# Shaping a helical minibinder against a Catovirus IF2/IF5-like protein

The surface this binder covers is made mostly of loops. One stretch offers an aromatic ring flanked by charged side chains, and two others form a neighboring patch rich in cysteine. They belong to a Catovirus protein containing a translation initiation factor IF2/IF5 superfamily domain, and the sequence used here may be just one domain of it.

Target: MINIRGTILNNDNDPFYRYKMHKPILVNCKNFIAFENIDTVLKDLNREKKLFISFLKINMGINIISKNDLILFPKNIINDELMNSIYKFIEQHVLCPNCKLPETILKNNNIVCNCCCYSGKANIIAIK

Starting binder: SPEELIRLLEEMAEKMKEEAEELIRRIRAAKTKEEKLRVFEEAKEKYREQVSRLIKEYLPEIRKLPQEEQIFLFKMLRYIESLHLREMYEVAQQ

The predicted pose of the binder on its target:
């Protein structure tokens, strides 16, 4: 488990911080790199897989194959690039526009914060 | 204003401390380490709910602050929450 960005202090040394996510697990396969625990990570972020995949395709400019429950990346992807893209996704689509905490959901094209009760139009991602 | 931010932070932090002290007493009252850890897990969930309710109770006053002060306040409250949860865990380890 790692801390979701947006804390004031060192996140990774505080096991009792409220906003945690599972560390993304990438597995080397013969022809692809698989994001093994993507469903767990997205559950931590309260976001749908389709939205996240669309964001990654645009942000990383790569072909991502979504088949059944697996998300497959080209073999040349670097873990740091994926992590940076995940952090951008959090900043742009998960953090509350008002309080900057990640306690949000998407509801009827709105981002709704359960901490400060902000509600407003969510950022648009073109779903491919 | 900085004065109102500090007032809200101190007032809310004191209430958070009072709630944590009650849960700590429950953890101490447990007889075995296994019981203390079980009571801690229940207290952790309850405390997080209590802090969320406290924040919602104060929202009308918090919303009067400039946005950057609100951001700081919310982040400080979540940090203070984690400090009290750490203290509860340390008591459960005794």
């Amino acid at each position: 488990m790692i801390n979701i960005r947006g804390t004031i202090l060192n996140n990774d040394n505080d096991p009792f911080y409220r906003y945690k996510m599972h560390k993304p697990i990438l597995v080397n396969c013969k022809n692809f790199i698989a994001f093994e625990n993507i469903d767990t990570v997205l559950k931590d972020l309260n976001r749908e897989k389709k939205l996240f995949i669309s964001f990654l395709k645009i942000n990383m400019g790569i072909n991502i194959i979504s088949k059944n429950d697996l998300i497959l990346f080209p073999k040349n992807i670097i873990n740091d690039e994926l992590m940076n893209s995940i952090y951008k996704f959090i900043e742009q689509h998960v953090l509350c526009p008002n309080c900057k905490l990640p306690e949000t959901i998407l509801k009827n094209n709105n981002i709704v914060c359960n901490c400060c009760c902000y509600s407003g139009k969510a950022n648009i991602i073109a779903i491919k | 204003s900085p004065e109102e931010l500090i007032r809200l932070l101190e007032e809310m932090a004191e209430k958070m401390k009072e709630e944590a002290e009650e849960l700590i007493r429950r953890i101490r009252a447990a007889k075995t380490k296994e019981e203390k850890l079980r009571v801690f897990e229940e207290a952790k969930e309850k405390y997080r709910e209590q802090v969320s309710r406290l924040i919602k109770e104060y929202l009308p006053e918090i919303r009067k602050l400039p946005q950057e002060e609100q951001i700081f306040l919310f982040k400080m409250l979540r940090y203070i929450e984690s400090l009290h949860l750490r203290e509860m865990y340390e008591v459960a380890q005794q």

The 94-residue binder meets the target with its second and third helices. All structures and binding outcomes described here are computed, not measured. Each step makes one or more substitutions in the reference, the best design so far, and is compared with it.

## Around the target's F16 and R18

Step 1, L85I, is predicted to bind more tightly. Binder position 85, on helix 3, packs against the target's F16 with either side chain. Isoleucine branches closer to the backbone and may fit the ring better, although the contacts alone do not explain the gain. I85 is carried forward.

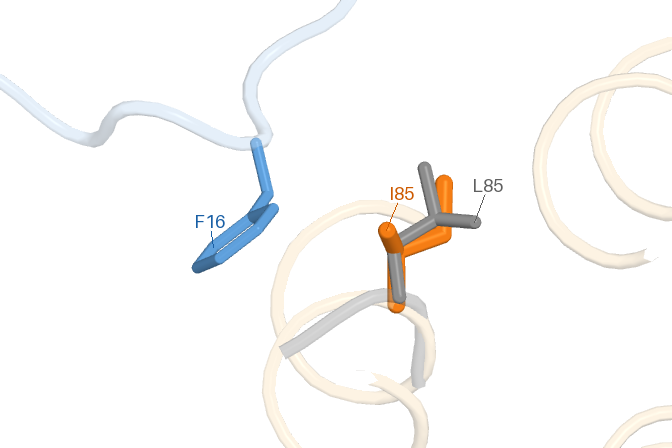
L85I beside the target's F16, with the old side chain in gray, the new one in orange and target residues in blue. Throughout, dashed lines are the polar contacts of just the one model drawn; the text counts only contacts that most of the models share.

Step 2, E45A, leaves predicted binding about the same. Neither side chain at this helix 2 position makes steady contact with the target. Elsewhere, the binder's F40 stops packing on the target's F16, at no evident cost. The reference keeps E45.

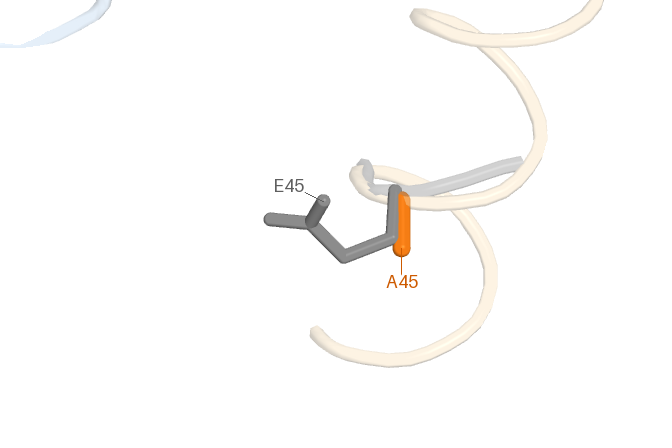
E45A, with no target residue close enough to be drawn.

With S52D in step 3, the modelled interface improves. The helix 2 serine hydrogen-bonded to the target's R18, and aspartate turns that into a salt bridge, which plausibly outweighs its proximity to the target's acidic E103. Other contacts appear too: binder K56 hydrogen-bonds to the backbone of target N114, binder Q70 to target N98, and binder R78 packs on target L101. D52 joins the reference.

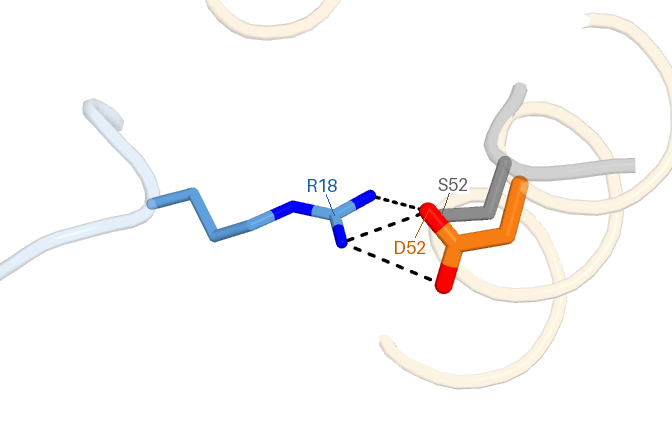
S52D beside the target's R18.

Step 4, S82T+I85M, is disfavored by the calculation. On helix 3, S82 hydrogen-bonded to the target's D14 and packed on F16. Threonine packs on D14, F16 and Y17 but lacks the hydrogen bond, while M85 still lies against F16. Either the lost bond or the more flexible methionine could be responsible, and neither is kept.

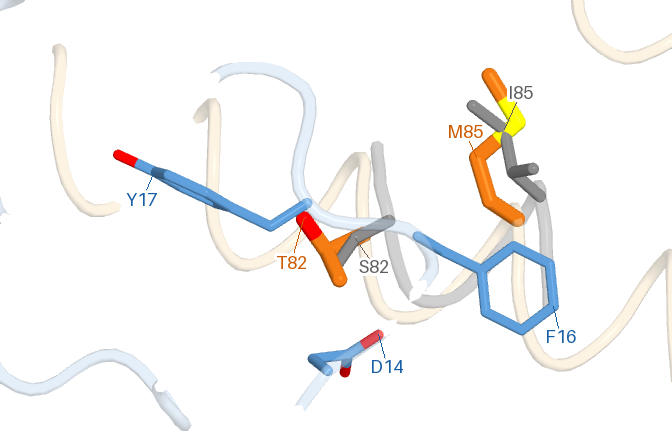
S82T+I85M with the target's D14, F16 and Y17.

In step 5, R78D is predicted to bind far more weakly. The helix 3 arginine packed on the target's R18, Y19 and L101, hydrogen-bonded to Y19 and formed a salt bridge with E103. The aspartate variant cannot be placed reliably on the target. A short acidic side chain presumably cannot span these partners and may repel E103, so R78 stays.

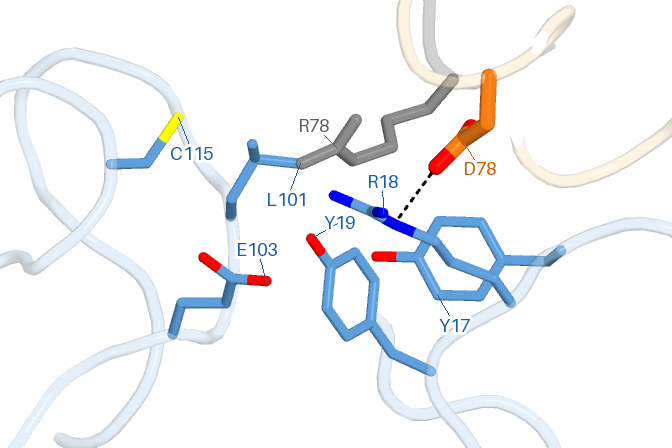
R78D with the target's Y17, R18, Y19, L101, E103 and C115.

## The cysteine-rich patch

Step 6, E10K+I55E, is favored by the calculation. Binder position 10, on helix 1, has no steady target contact before or after. On helix 2, I55 packed against the target's C115, whereas glutamate finds no lasting partner. Binder Q67 gains packing on target N98, but K56 loses its packing on target C117 and R78 its salt bridge with E103. These changes offer no clear explanation, and the credit cannot be divided. Both substitutions are carried forward.

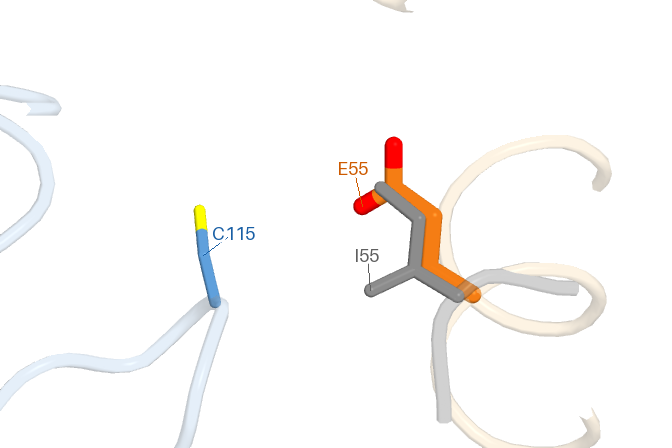
I55E beside the target's C115.

The modelled interface deteriorates sharply with Q67R+F74L in step 7. Both positions lie on helix 3. R67 retains glutamine's hydrogen bonds to the backbone of the target's P97 and N98, but brings a positive charge near its K100. F74 packed on target C99, L101, C115 and C116, while the smaller leucine reaches only C99 and C115. Repulsion and reduced packing may both contribute, and the pair is dropped.

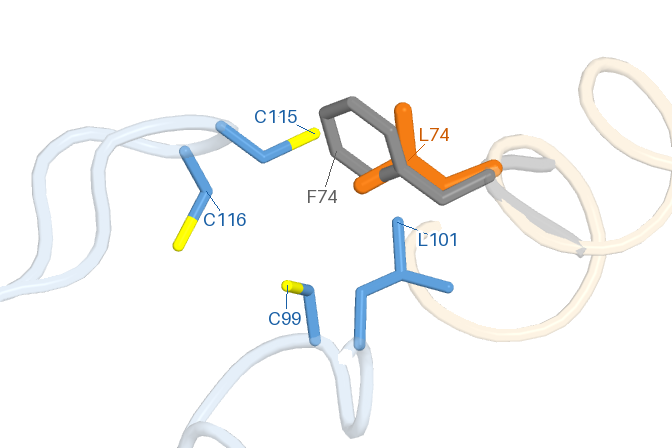
F74L with the target's C99, L101, C115 and C116.

Step 8, L59D, is predicted to bind more weakly. The helix 2 leucine rested on the target's C116 and C117, which aspartate only grazes. A short, charged side chain seems a poor substitute for nonpolar bulk here, and L59 remains.

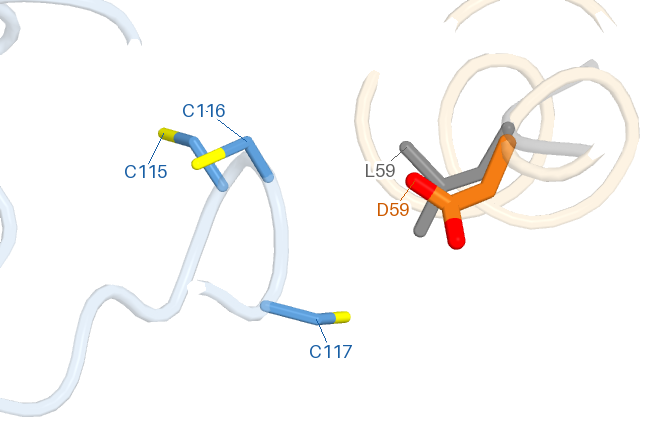
L59D with the target's C115, C116 and C117.

## The loop from D14 to Y19

The calculation strongly disfavors S82F in step 9, and no dependable bound arrangement emerges. Phenylalanine cannot make serine's hydrogen bond to the target's D14, and its ring may crowd F16. The reference keeps S82.

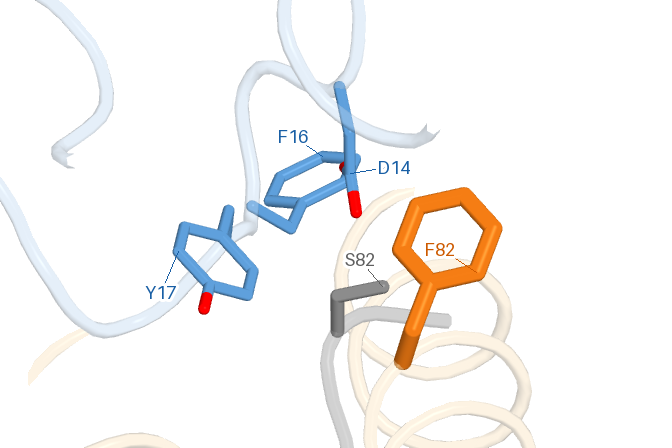
S82F with the target's D14, F16 and Y17.

With R48E in step 10, predicted binding is weaker. The helix 2 arginine packed on the target's R18 despite their like charges. Glutamate also packs there and has a backbone hydrogen bond to R18, but forms no salt bridge. The contacts do not account for the loss, which shows that removing an apparent repulsion need not help. R48 is retained.

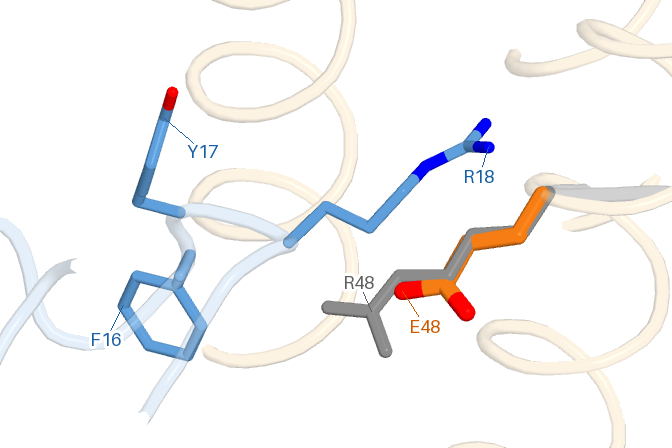
R48E with the target's F16, Y17 and R18.

Step 11 tries R78D again on the updated reference, and the modelled interface again deteriorates severely, leaving no trustworthy placement. This time the binder's arginine had no salt bridge with target E103 to lose. Its packing on R18, Y19 and L101 and its hydrogen bond to Y19 therefore probably matter in their own right. R78 stays.

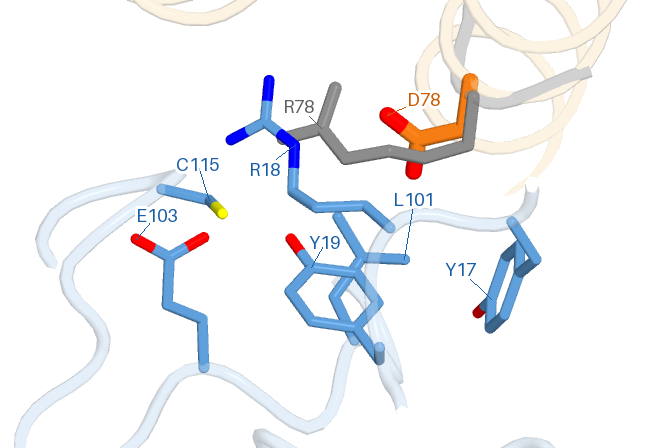
R78D, laid onto the earlier design's pose, with the target's Y17, R18, Y19, L101, E103 and C115.

Step 12, R86L, is predicted to bind much more weakly. On helix 3, leucine preserves arginine's packing on the target's F16 but gives up the salt bridge with D14. Elsewhere, binder R78 regains its bridge to target E103 and binder Q67 stops packing on target N98. Losing the charge pair with D14 is the likeliest cause, and R86 is kept.

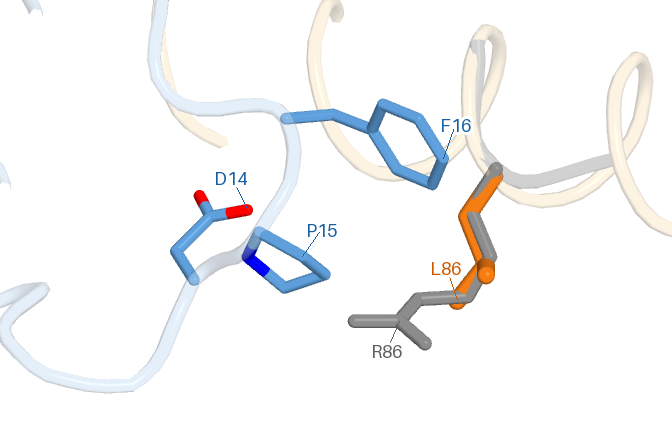
R86L with the target's D14, P15 and F16.

## The loops around N98 and C116

F74M, in step 13, is disfavored by the calculation. Methionine touches only the target's L101, abandoning C99, C115 and C116. Like leucine earlier, it is hydrophobic but covers less of the patch, suggesting that the broad ring is what suits this site. F74 remains.

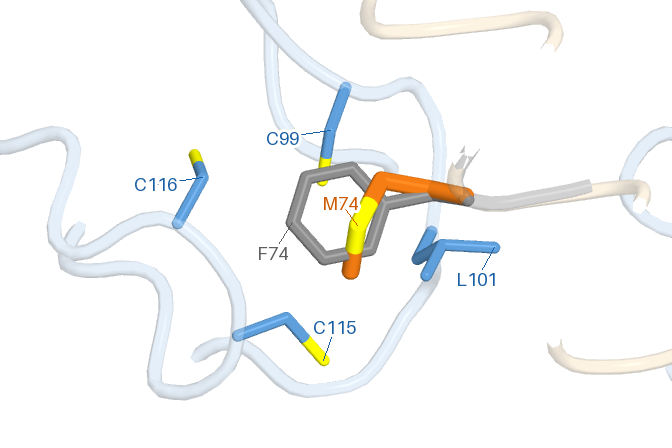
F74M with the target's C99, L101, C115 and C116.

In step 14, Q70Y+I71H, the modelled interface deteriorates. On helix 3, Y70 trades glutamine's hydrogen bond to target N98 for packing on N98 and C116. H71 keeps isoleucine's contact with target K100 but loses C99. Binder Q67 also loses its bond to the N98 backbone, and R78 its packing on target R18. Poorer hydrogen bonding or poorer packing could be the cause, and neither substitution is adopted.

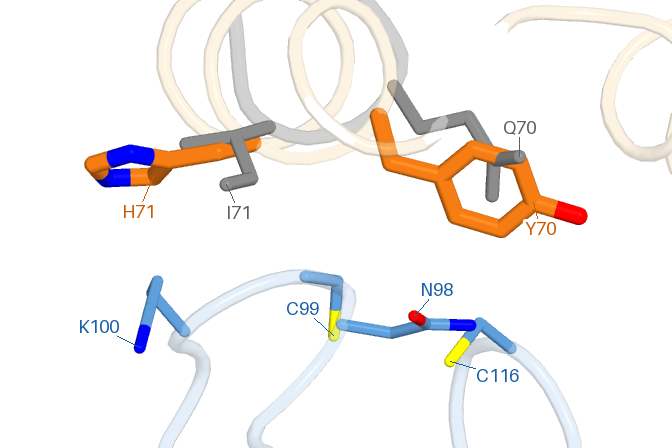
Q70Y+I71H with the target's N98, C99, K100 and C116.

Step 15, L59V+Q67Y, is predicted to bind far more weakly. Where leucine packed on the target's C116 and C117, valine merely brushes C115 and C116. Y67 still bonds to the backbone of target P97 and packs on N98, but loses the N98 backbone bond. Valine may, like aspartate, be too short, though its effect is not isolated. The reference is unchanged.

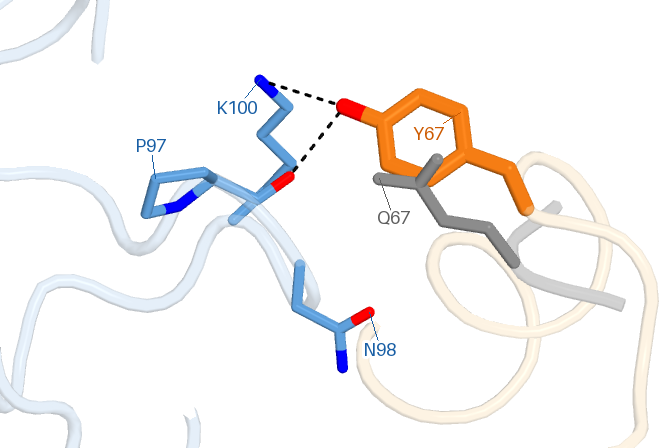
Q67Y with the target's P97, N98 and K100.

## The F16 and R18 side of the interface

The calculation heavily disfavors K44E+I85L in step 16. Binder position 44, on helix 2, has no steady target contact either way, and L85 still packs on the target's F16. Elsewhere, binder F40 returns to F16, R63 gains bonds to the backbone of target N114 and C115, D52 is no longer close to target E103, and L59 leaves target C116 and C117. Undoing step 1 may contribute, but so may the charge reversal. Both are discarded.

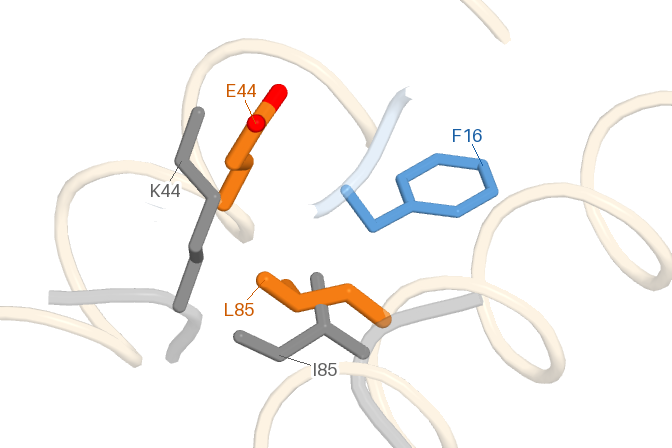
K44E+I85L with the target's F16.

Step 17, R48W+R78Q, is predicted to bind much more weakly, with no credible bound structure. It removes both binder arginines that packed on the target's R18, including the one bonded to Y19. The loss of R78 fits the earlier aspartate results, but bulky tryptophan at 48 could also interfere. Neither is kept.

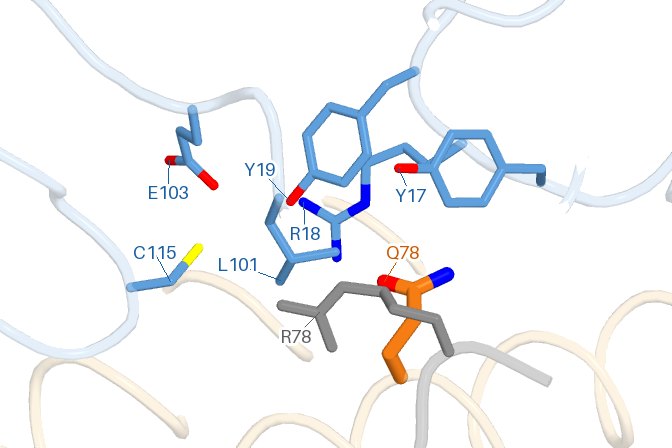
R78Q with the target's Y17, R18, Y19, L101, E103 and C115.

## What the target wants from a binder

The best design overall comes from step 6 and carries E10K+S52D+I55E+L85I. It is predicted to bind far more tightly than the starting binder, and its interface is modelled with confidence.

Final binder: SPEELIRLLKEMAEKMKEEAEELIRRIRAAKTKEEKLRVFEEAKEKYREQVDRLEKEYLPEIRKLPQEEQIFLFKMLRYIESLHIREMYEVAQQ

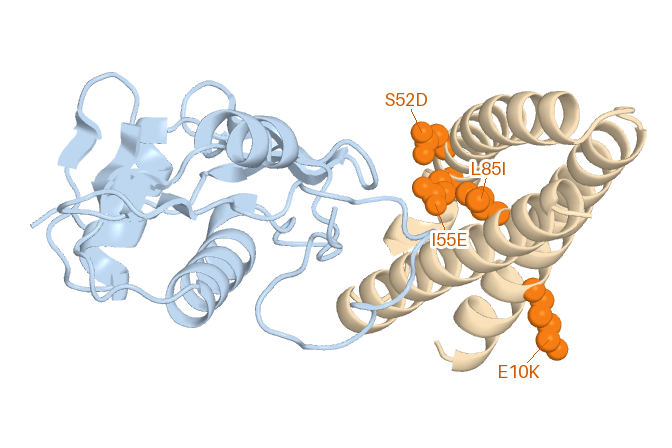
The whole final complex, with the target in pale blue, the binder in pale orange and side chains that differ from the start as orange spheres.

Around the target's D14 and F16, the predictions favor a small hydrogen-bonding serine at binder position 82, branched isoleucine at 85 and a salt-bridging arginine at 86. Binder Y89 adds packing on F16 but is untested. At the target's R18, they favor aspartate at 52, alongside the untested E81, and arginines at 48 and 78, the latter reaching on to Y19 and L101.

Over the cysteine-rich patch, the predictions favor a broad aromatic ring at binder position 74 and a nonpolar side chain with leucine's reach at 59. Glutamines at 67 and 70 hydrogen-bond around target N98, and I71 packs on C99 and K100, though these are only varied in pairs. K10 and E55 are likewise favored only together.

The calculations argue against a bulky ring at 82, losing the charge at 86, and side chains that cover less surface at 59 or 74. They also warn against making 48 or 78 acidic simply because the target's R18 is nearby.